Mutations in a minibinder against glucose 1-dehydrogenase

Target, glucose 1-dehydrogenase: MNRLDGKVALITGGNSGIGLATARVFVQHGAKVAITGRREKALDEAMKLIGGNAISILADASKISDNKKAIEQTVEAFGNIDILFLNAGIAKFVPISSISEEHFDEHFNTNVKGPFFTIKEALPYMNNGSTIITNTSVAGRKGYVGTSVYAASKAALRSLSRVLANELAEKNIRTMSIAPGPVTTDIFSKMKLSNEEFDIMERQFINQVPLGRFGSCDEIAETVLFMASDAASYINGIELNVDGGMSQI

Starting minibinder: HKTPEEKRPEALRIFQMVLMIALERNVFGQMSDDEYETLREMLRFYIAGDFDGFDAAFARLQRLWRNSQ

Predicted complex (target, then binder):
């Protein structure tokens, strides 16, 4: 079923992980998709996996000029933007005693300022009925040791998303956040774990997740698809936890 | 000086925190080969009950994360 037929989407950080999975699902459902990323080789590989109806744009999410160019190139290729998925971000964790101003600024520039000004620059090109989805994190609600600046940036992004949901409602633009829990499929292959080591890690270390397992990038992407579709037309201003029950219970 | 059984609960909490961080970093494509290797070492030290090795690996990971700033 083509739930996004004819829709134009811009996905930041779309060359890997949740961004790539979302780009693939969107194209499978009839969307035209622009993805951004910082590394040309990674974007080229992602484009092979996405297939047709997509373009890639070299852009650093922390640089407002790059974000503006990404919007312009998306509009030039596909027309006005129906879906904006602000997924690009960084995560660096250091004890509070070791945090530098540069660490603080990097996180806020990439995770907060970048998304905010990308939304601002996109607004003239966003149709009535458009959606904005930001990728936050369970870390924006839970006090994990070592996450202070990252967690603050994700909480700030959640707050901005709620304000914009109210302000942009007059344009019939829905603004929402998605807060993933522990998600990945390739980290464990990259760690080169034996099956026994993986079982120990999953059973002993994922006990904070009521569903008792990691989520997949595809599970997050399917939720973003729903949030971006007309099926979610009365959903606005929320942060939706997709975390196996981790943050709510 | 704590015994291994006294250190294990804290090592588990540390690794759970580190794993959550690594999963987030991996979603953003930010993990390096050195980070993957160090995580593997932390897990293996934890399984073996070698908490001095675990602590050393954790310190290495923290340095990797500071240097990536």
């Amino acid at each position: 079923m083509n739930r996004l037929d004819g829709k134009v989407a811009l996905i930041t950080g779309g060359n890997s992980g949740i961004g790539l999975a979302t780009a693939r699902v969107f194209v499978q459902h009839g969307a035209k998709v622009a993805i951004t990323g910082r590394r040309e080789k990674a974007l080229d590989e992602a484009m092979k996996l996405i297939g047709g109806n997509a373009i890639s744009i070299l852009a650093d999410a922390s640089k407002i000029s790059d974000n503006k160019k990404a919007i312009e190139q998306t509009v030039e290729a596909f027309g006005n933007i129906d879906i904006l998925f602000l997924n690009a971000g960084i995560a660096k964790f250091v004890p509070i005693s070791s945090i530098s101003e540069e660490h603080f600024d990097e996180h806020f520039n990439t995770n907060v300022k970048g998304p905010f000004f990308t939304i601002k620059e996109a607004l003239p090109y966003m149709n009535n009925g458009s959606t904005i989805i930001t990728n936050t994190s369970v870390a924006g609600r839970k006090g994990y040791v070592g996450t202070s600046v990252y967690a603050a940036s994700k909480a700030a992004l959640r707050s901005l998303s709620r304000v914009l949901a109210n302000e942009l409602a007059e344009k019939n633009i829905r603004t929402m956040s998605i807060a993933p829990g522990p998600v990945t499929t390739d980290i464990f292959s990259k760690m080169k774990l034996s099956n026994e080591e993986f079982d120990i890690m999953e059973r002993q270390f994922i006990n904070q997740v009521p569903l008792g397992r990691f989520g997949s990038c595809d599970e997050i992407a399917e939720t973003v698809l729903f949030m971006a579709s007309d099926a979610a037309s009365y959903i606005n201003g929320i942060e939706l936890n997709v975390d196996g029950g981790m943050s709510q219970i | 000086h704590k015994t291994p059984e006294e250190k294990r609960p804290e090592a588990l909490r540390i690794f759970q925190m580190v794993l959550m961080i690594a999963l987030e970093r991996n979603v953003f494509g930010q993990m390096s080969d050195d980070e993957y290797e160090t995580l593997r070492e932390m897990l293996r030290f934890y399984i073996a009950g070698d908490f001095d090795g675990f602590d050393a690996a954790f310190a290495r990971l923290q340095r990797l994360w500071r240097n990536s700033q």

All structures and binding outcomes here are computed predictions, with no experimental measurement behind them.

Round 1. Q62I changes a residue in the binder's third helix that only grazes target P95. Predicted affinity is essentially unchanged, and the starting design remains the incumbent. The isoleucine does settle against P95, a reasonable nonpolar pairing, but this contact appears to add little on its own.

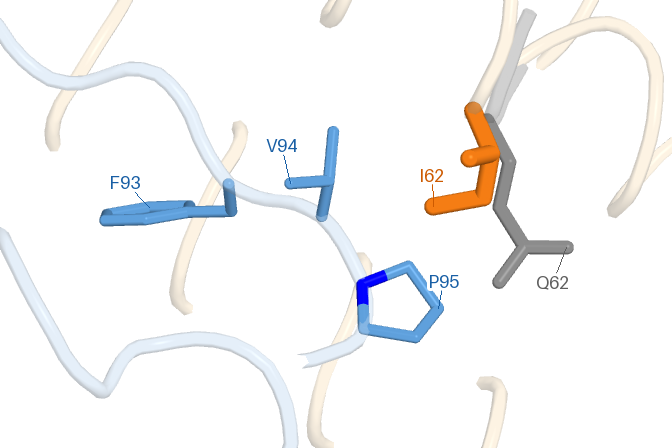
Q62I near target F93, V94 and P95, with the old side chain in gray, the new one in orange and target residues in blue. Each close-up shows one of several predicted models, with close polar atoms joined by dashes; some don't hold up in repeat predictions, and the text doesn't count them.

Round 2. M17G/V27E alters two positions in the first helix, where M17 rests on target V145 and V27 on target I18. The calculation favors the pair, which becomes the incumbent. The glycine keeps only marginal contacts, while E27 lies against target G17 and I18 and hydrogen-bonds through its backbone to target S16. A closer fit to this loop may help, although the two mutations cannot be credited separately.

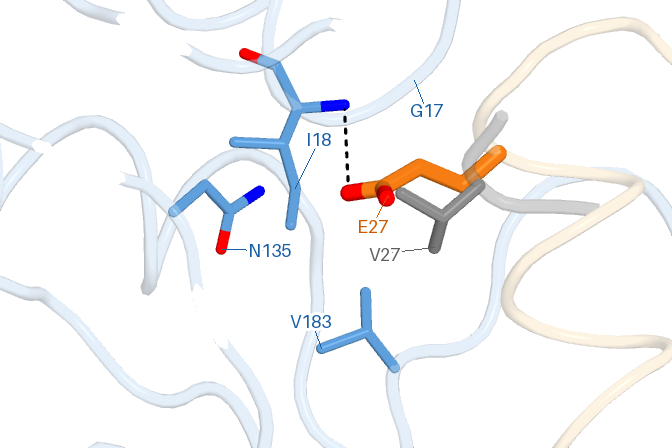
V27E with target G17, I18, N135 and V183.

Round 3. Y36E/L39M acts on the second helix, where Y36 covers target I187, K190 and M191, and L39 also meets M191. The variant is expected to be a weaker binder and is dropped. E36 forms a salt bridge with target K190 but gives up the other two partners, and M39 hardly reaches M191. The charge pair probably fails to repay the lost nonpolar contact.

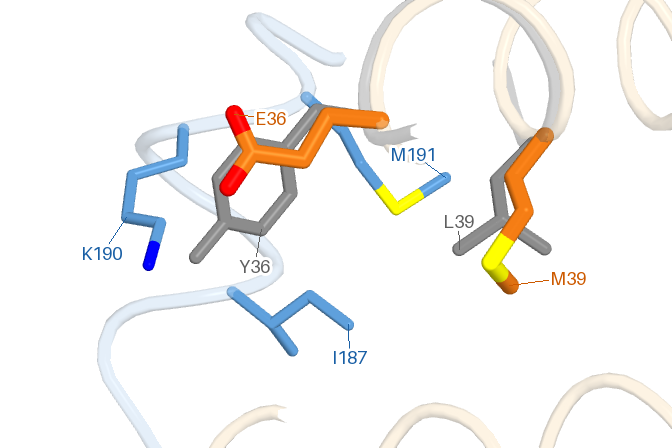
Y36E/L39M with target I187, K190 and M191.

Round 4. L23A shortens a first-helix side chain that sits against target P182 and I187. Predicted affinity decreases, so the leucine stays. Alanine loses P182 and only brushes I187, which suggests that a methyl group is too small to fill this space.

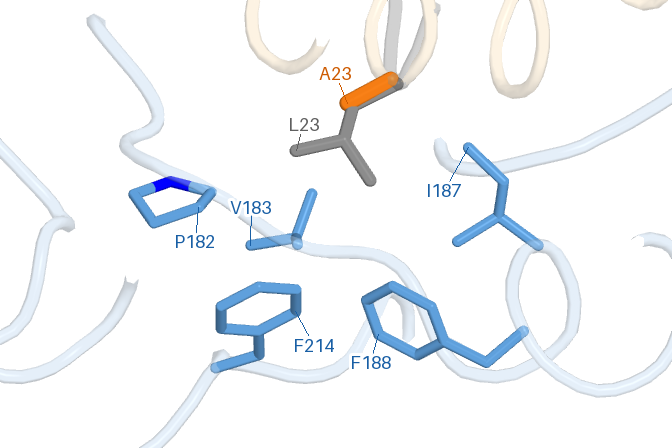
L23A with target P182, V183, I187, F188 and F214.

Round 5. F15L/Q16I/N26H/Q30M spans the first helix and the following loop. F15 and Q16 both contact target F205, N26 hydrogen-bonds to target T185 and D186, and Q30 touches target I90 and bonds to the backbone of target G89. The combination ranks lower and is discarded. I16 and H26 remain well engaged, but L15 has no stable partner and M30 loses the bond to G89. Either loss could contribute, and neither is tested alone.

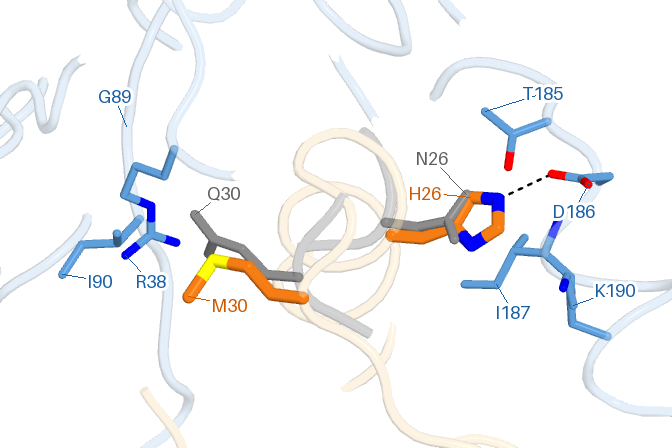
N26H/Q30M with target R38, G89, I90, T185, D186, I187 and K190.

Round 6. G29V adds a side chain in the loop after the first helix, where the glycine backbone hydrogen-bonds to target S16 and R39. By the model, the mutant is less likely to bind, and it is not kept. Valine loses both bonds and makes only glancing contact with target R38 and R39. The loop plausibly needs glycine's small size or backbone freedom to approach the target.

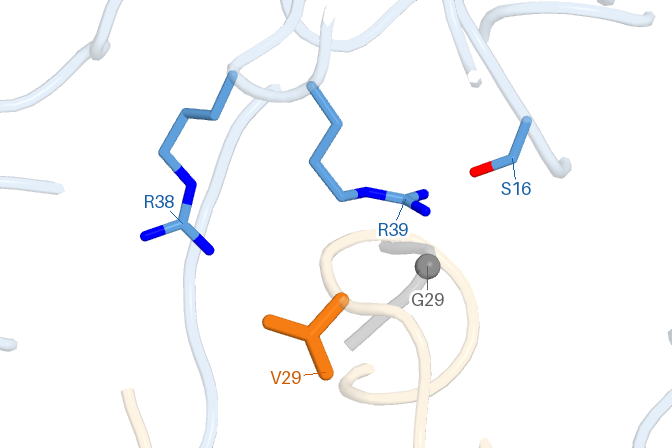
G29V with target S16, R38 and R39.

Round 7. I14Q/I21K/L23V/R40K changes the first two helices. I14 skims target F93, and I21 nestles among target A91, K92, F93, T147 and Y150. L23 meets target P182 and I187, while R40 bonds to the backbone of target M191. The variant ranks level with the incumbent, which stands. K21 keeps F93 and bonds to the backbone of target V145, V23 contacts target P182, V183 and F214, and K40 lies along target M191 and L193. Q14 has no lasting contact, and gains and losses may simply cancel.

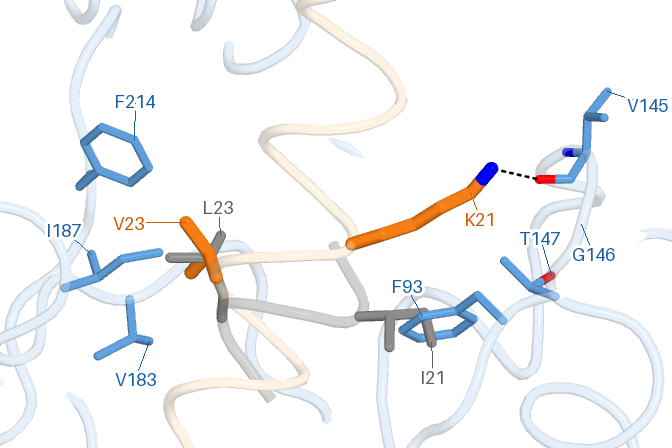
I21K/L23V with target F93, V145, G146, T147, V183, I187 and F214.

Round 8. Q16M replaces a first-helix glutamine that leans on target F205. The calculation shows no clear preference, and Q16 is retained. Methionine touches both Q204 and F205 of the target, but binder Y46 loses its hydrogen bond to Q204, possibly offsetting any gain.

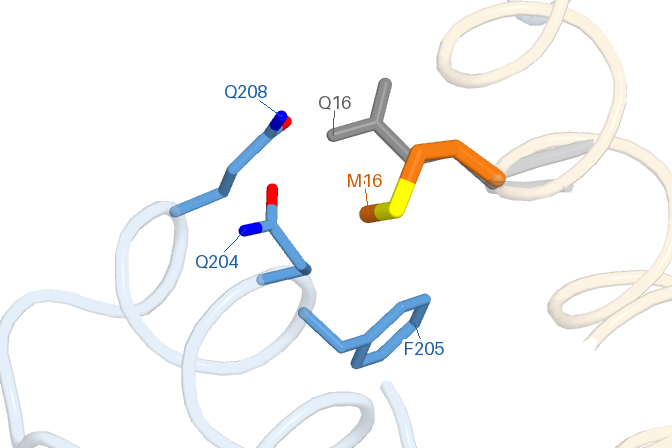
Q16M with target Q204, F205 and Q208.

Round 9. F28K, at the end of the first helix, replaces a ring that lies against target G89 and I90. Predicted affinity increases, and the mutant becomes the incumbent. The lysine keeps the G89 contact and donates a hydrogen bond to the backbone of target N87, while its own backbone takes over the bond to target S16 from binder G29. A flexible side chain with a polar tip seems to suit this exposed target backbone better than an aromatic ring does.

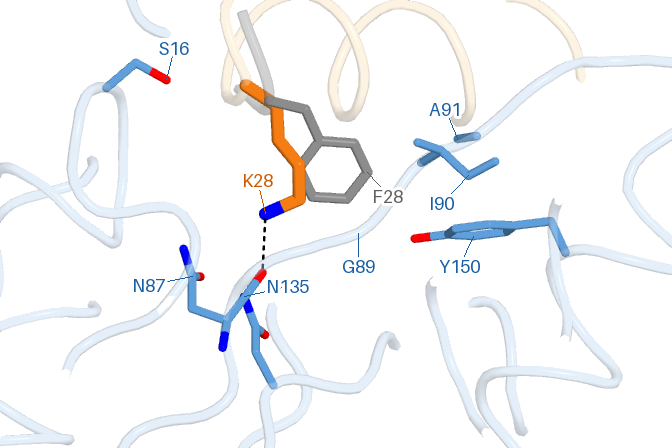
F28K with target S16, N87, G89, I90, A91, N135 and Y150.

Round 10. I14F/E24D/R25F/L39I involves the first two helices. I14 is marginally in contact with target F93 and V145, and L39 rests on target M191. E24 hydrogen-bonds to target Y150 and R25 to the backbone of target A91. The set is strongly disfavored by the calculation and is abandoned. The model cannot place this binder with confidence, so no new contacts can be described. Aspartate may be too short for Y150, and a phenylalanine side chain cannot donate the bond to A91, but the cause is unresolved.

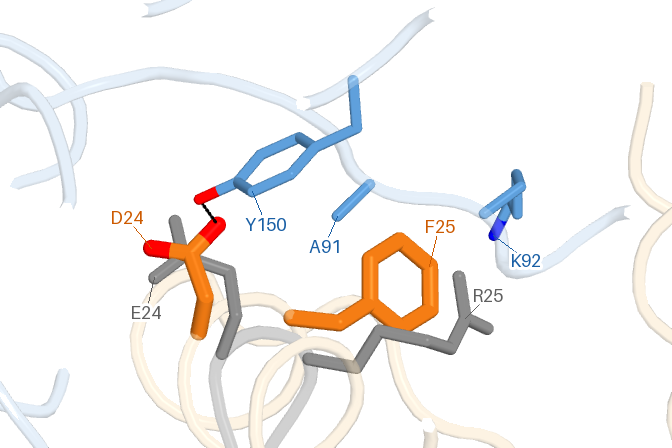
E24D/R25F with target A91, K92 and Y150.

Round 11. Q69R changes the binder's last residue, which lies at the fringe of target R38 and K92. Predicted affinity holds steady, and the incumbent is unchanged. Arginine makes only a faint contact with R38, consistent with a terminus that contributes little.

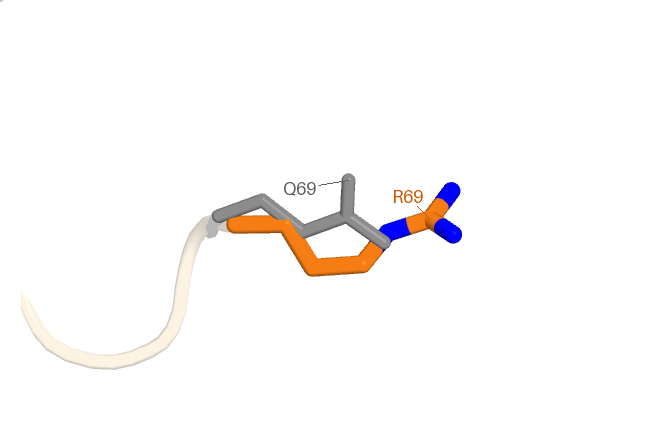
Q69R, with no target residue near enough to be drawn.

Round 12. L23E/F58Y pairs a first-helix position touching target P182 and I187 with a third-helix position touching target F93. The variant is about as likely to bind as the incumbent, by the model, and is not adopted. E23 retains both partners and adds target F214, while Y58 stays on F93. Glutamate's methylene groups may supply the bulk that alanine lacked, so position 23 need not be strictly hydrophobic.

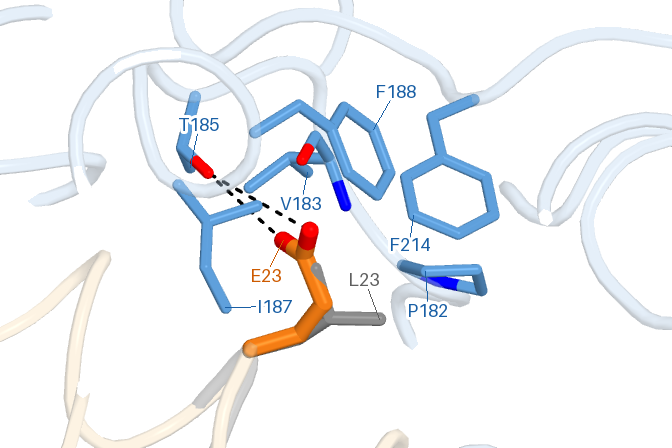
L23E with target P182, V183, T185, I187, F188 and F214.

Round 13. R66E reverses the charge of a third-helix residue that scarcely reaches target K92. The ranking is much the same, so R66 remains. The glutamate is just as peripheral and forms no salt bridge with K92, which probably explains why its charge matters so little.

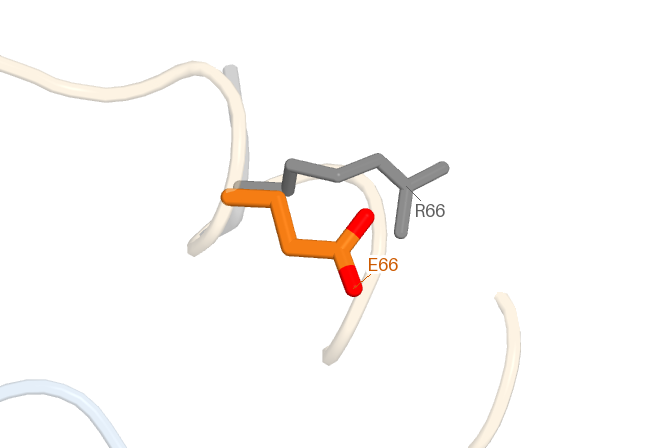
R66E, with no target residue close enough to appear.

Round 14. R13Q/L19F/Q62I/W65F changes the first and third helices. R13 grazes target V145, L19 contacts target M201 and F205, Q62 meets target P95, and W65 rests on target F93. This design is expected to be a stronger binder, and all four mutations are carried forward. F19 now spans target I187, F188, M201, F205 and F214. I62 touches target F93 and P95, F65 lies against target K92 and F93 with a backbone bond to K92, and Q13 stays marginal. Fuller occupation of the hydrophobic pocket by F19 is an attractive explanation, though unproven. Only Q62I has been tried alone, and it was neutral in the starting design.

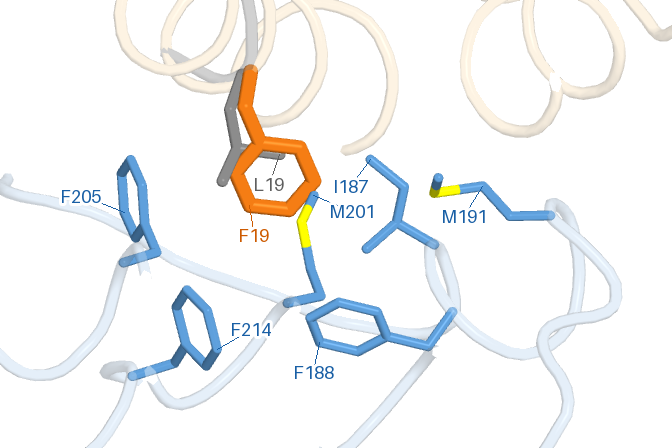
L19F with target I187, F188, M191, M201, F205 and F214.

Round 15. R25H/R66A replaces two arginines. R25 lies along target A91 and bonds to its backbone, and R66 now bonds to the backbone of target S98. Predicted affinity decreases sharply, and the incumbent stands. H25 keeps the hydrogen bond to A91 but no longer lies along it, and A66 has no steady partner. The earlier tolerance of R66E casts suspicion on position 25, although R66 had no bond to S98 then, and these modest contact changes do not fully explain so large a drop.

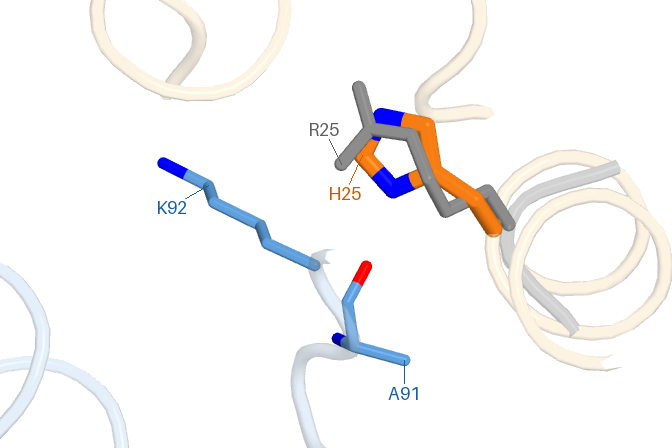
R25H with target A91 and K92.

Round 16. F58L reduces a third-helix side chain that contacts target F93 and P95. The mutant ranks higher and becomes the incumbent. Leucine keeps only F93, so the contacts offer no direct explanation. A smaller residue might let the helix sit more comfortably.

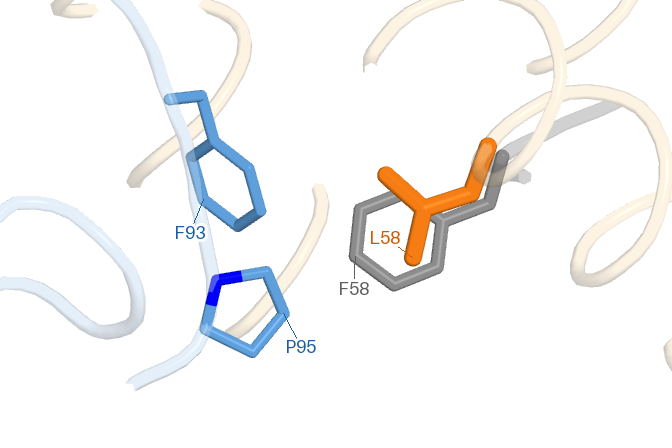
F58L with target F93 and P95.

Round 17. I14L/I21A/E24M/Y36F again involves the first two helices. I14 brushes target F93 and V145, and I21 fills the space among target A91, K92, F93, T147 and Y150. E24 bonds to target Y150, and Y36 covers target I187, K190 and M191. The calculation disfavors the variant, which is set aside. L14 gains firmer contact with V145, but A21 retains only F93, M24 loses the hydrogen bond, and F36 loses M191. Any of these losses could be responsible.

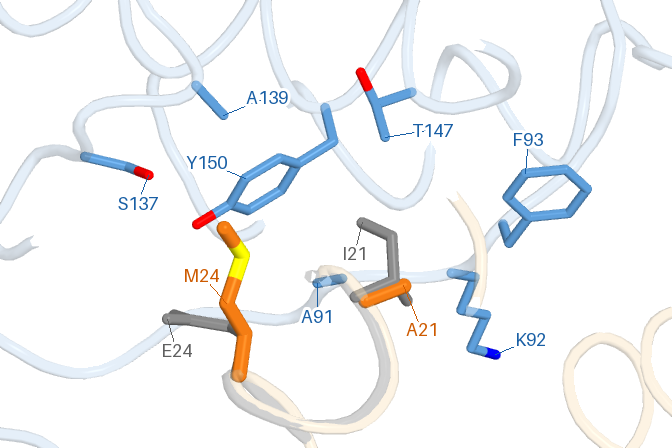
I21A/E24M with target A91, K92, F93, S137, A139, T147 and Y150.

Round 18. L23F enlarges the first-helix residue beside target P182 and I187. Predicted affinity is about the same, and the leucine is kept. The ring additionally reaches target T184, F188, F205 and F214, but binder F19 loses target I187 and F214. The two phenylalanines appear to compete for one pocket.

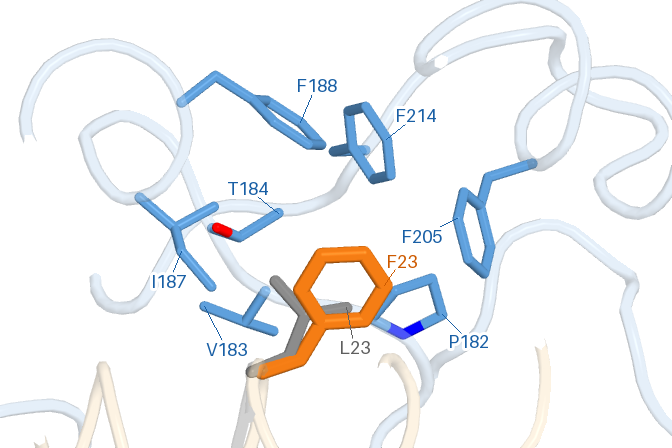
L23F with target P182, V183, T184, I187, F188, F205 and F214.

The best design overall is the incumbent from round 16, which carries R13Q/M17G/L19F/V27E/F28K/F58L/Q62I/W65F. It ranks far higher than the starting design, and its interface is predicted with confidence.

Final minibinder: HKTPEEKRPEALQIFQGVFMIALERNEKGQMSDDEYETLREMLRFYIAGDFDGFDAALARLIRLFRNSQ

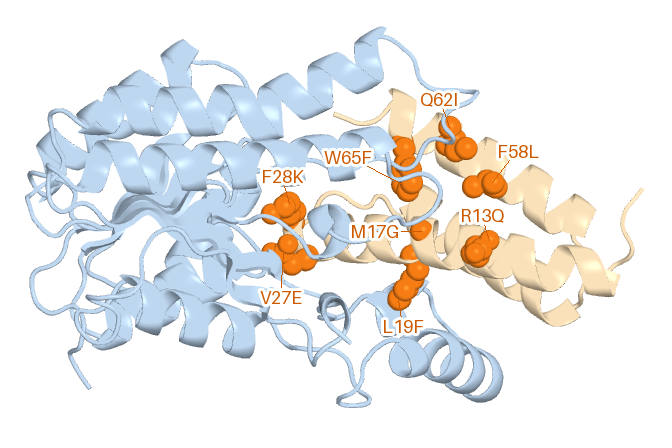
The final complex, with the target in pale blue, the binder in pale orange and side chains that differ from the start as orange spheres.

The predictions favor a binder that fills the target's hydrophobic surface around I187, F188, M201, F205 and F214. In the best design, aromatic residues at binder positions 15 and 19 do this, while Y36, L39 and L43 cover the adjoining surface around target M191 and L193. Position 23 needs more than alanine, but extra bulk brings no predicted gain. Target F93 forms a second nonpolar site, met by binder V18, I21, L58, I62 and F65, with leucine preferred to phenylalanine at 58.

Between these sites, the predictions favor polar groups that reach the target's loops. These are binder E24 at target Y150, R25 at A91, N26 at T185 and D186, and K28 at N87, with the backbone of binder residues 27 to 29 held against target S16, G17 and R39. Lysine at 28 and glycine at 29 have direct support from single mutations. The case for keeping E24, R25, N26 and Y36 rests on combined changes, although both variants that replace R25 rank far lower. The calculations argue against a branched side chain at 29, truncation at 23, and trading the nonpolar contacts of the second helix for a salt bridge. Charge changes at the peripheral positions 66 and 69 offer no predicted benefit.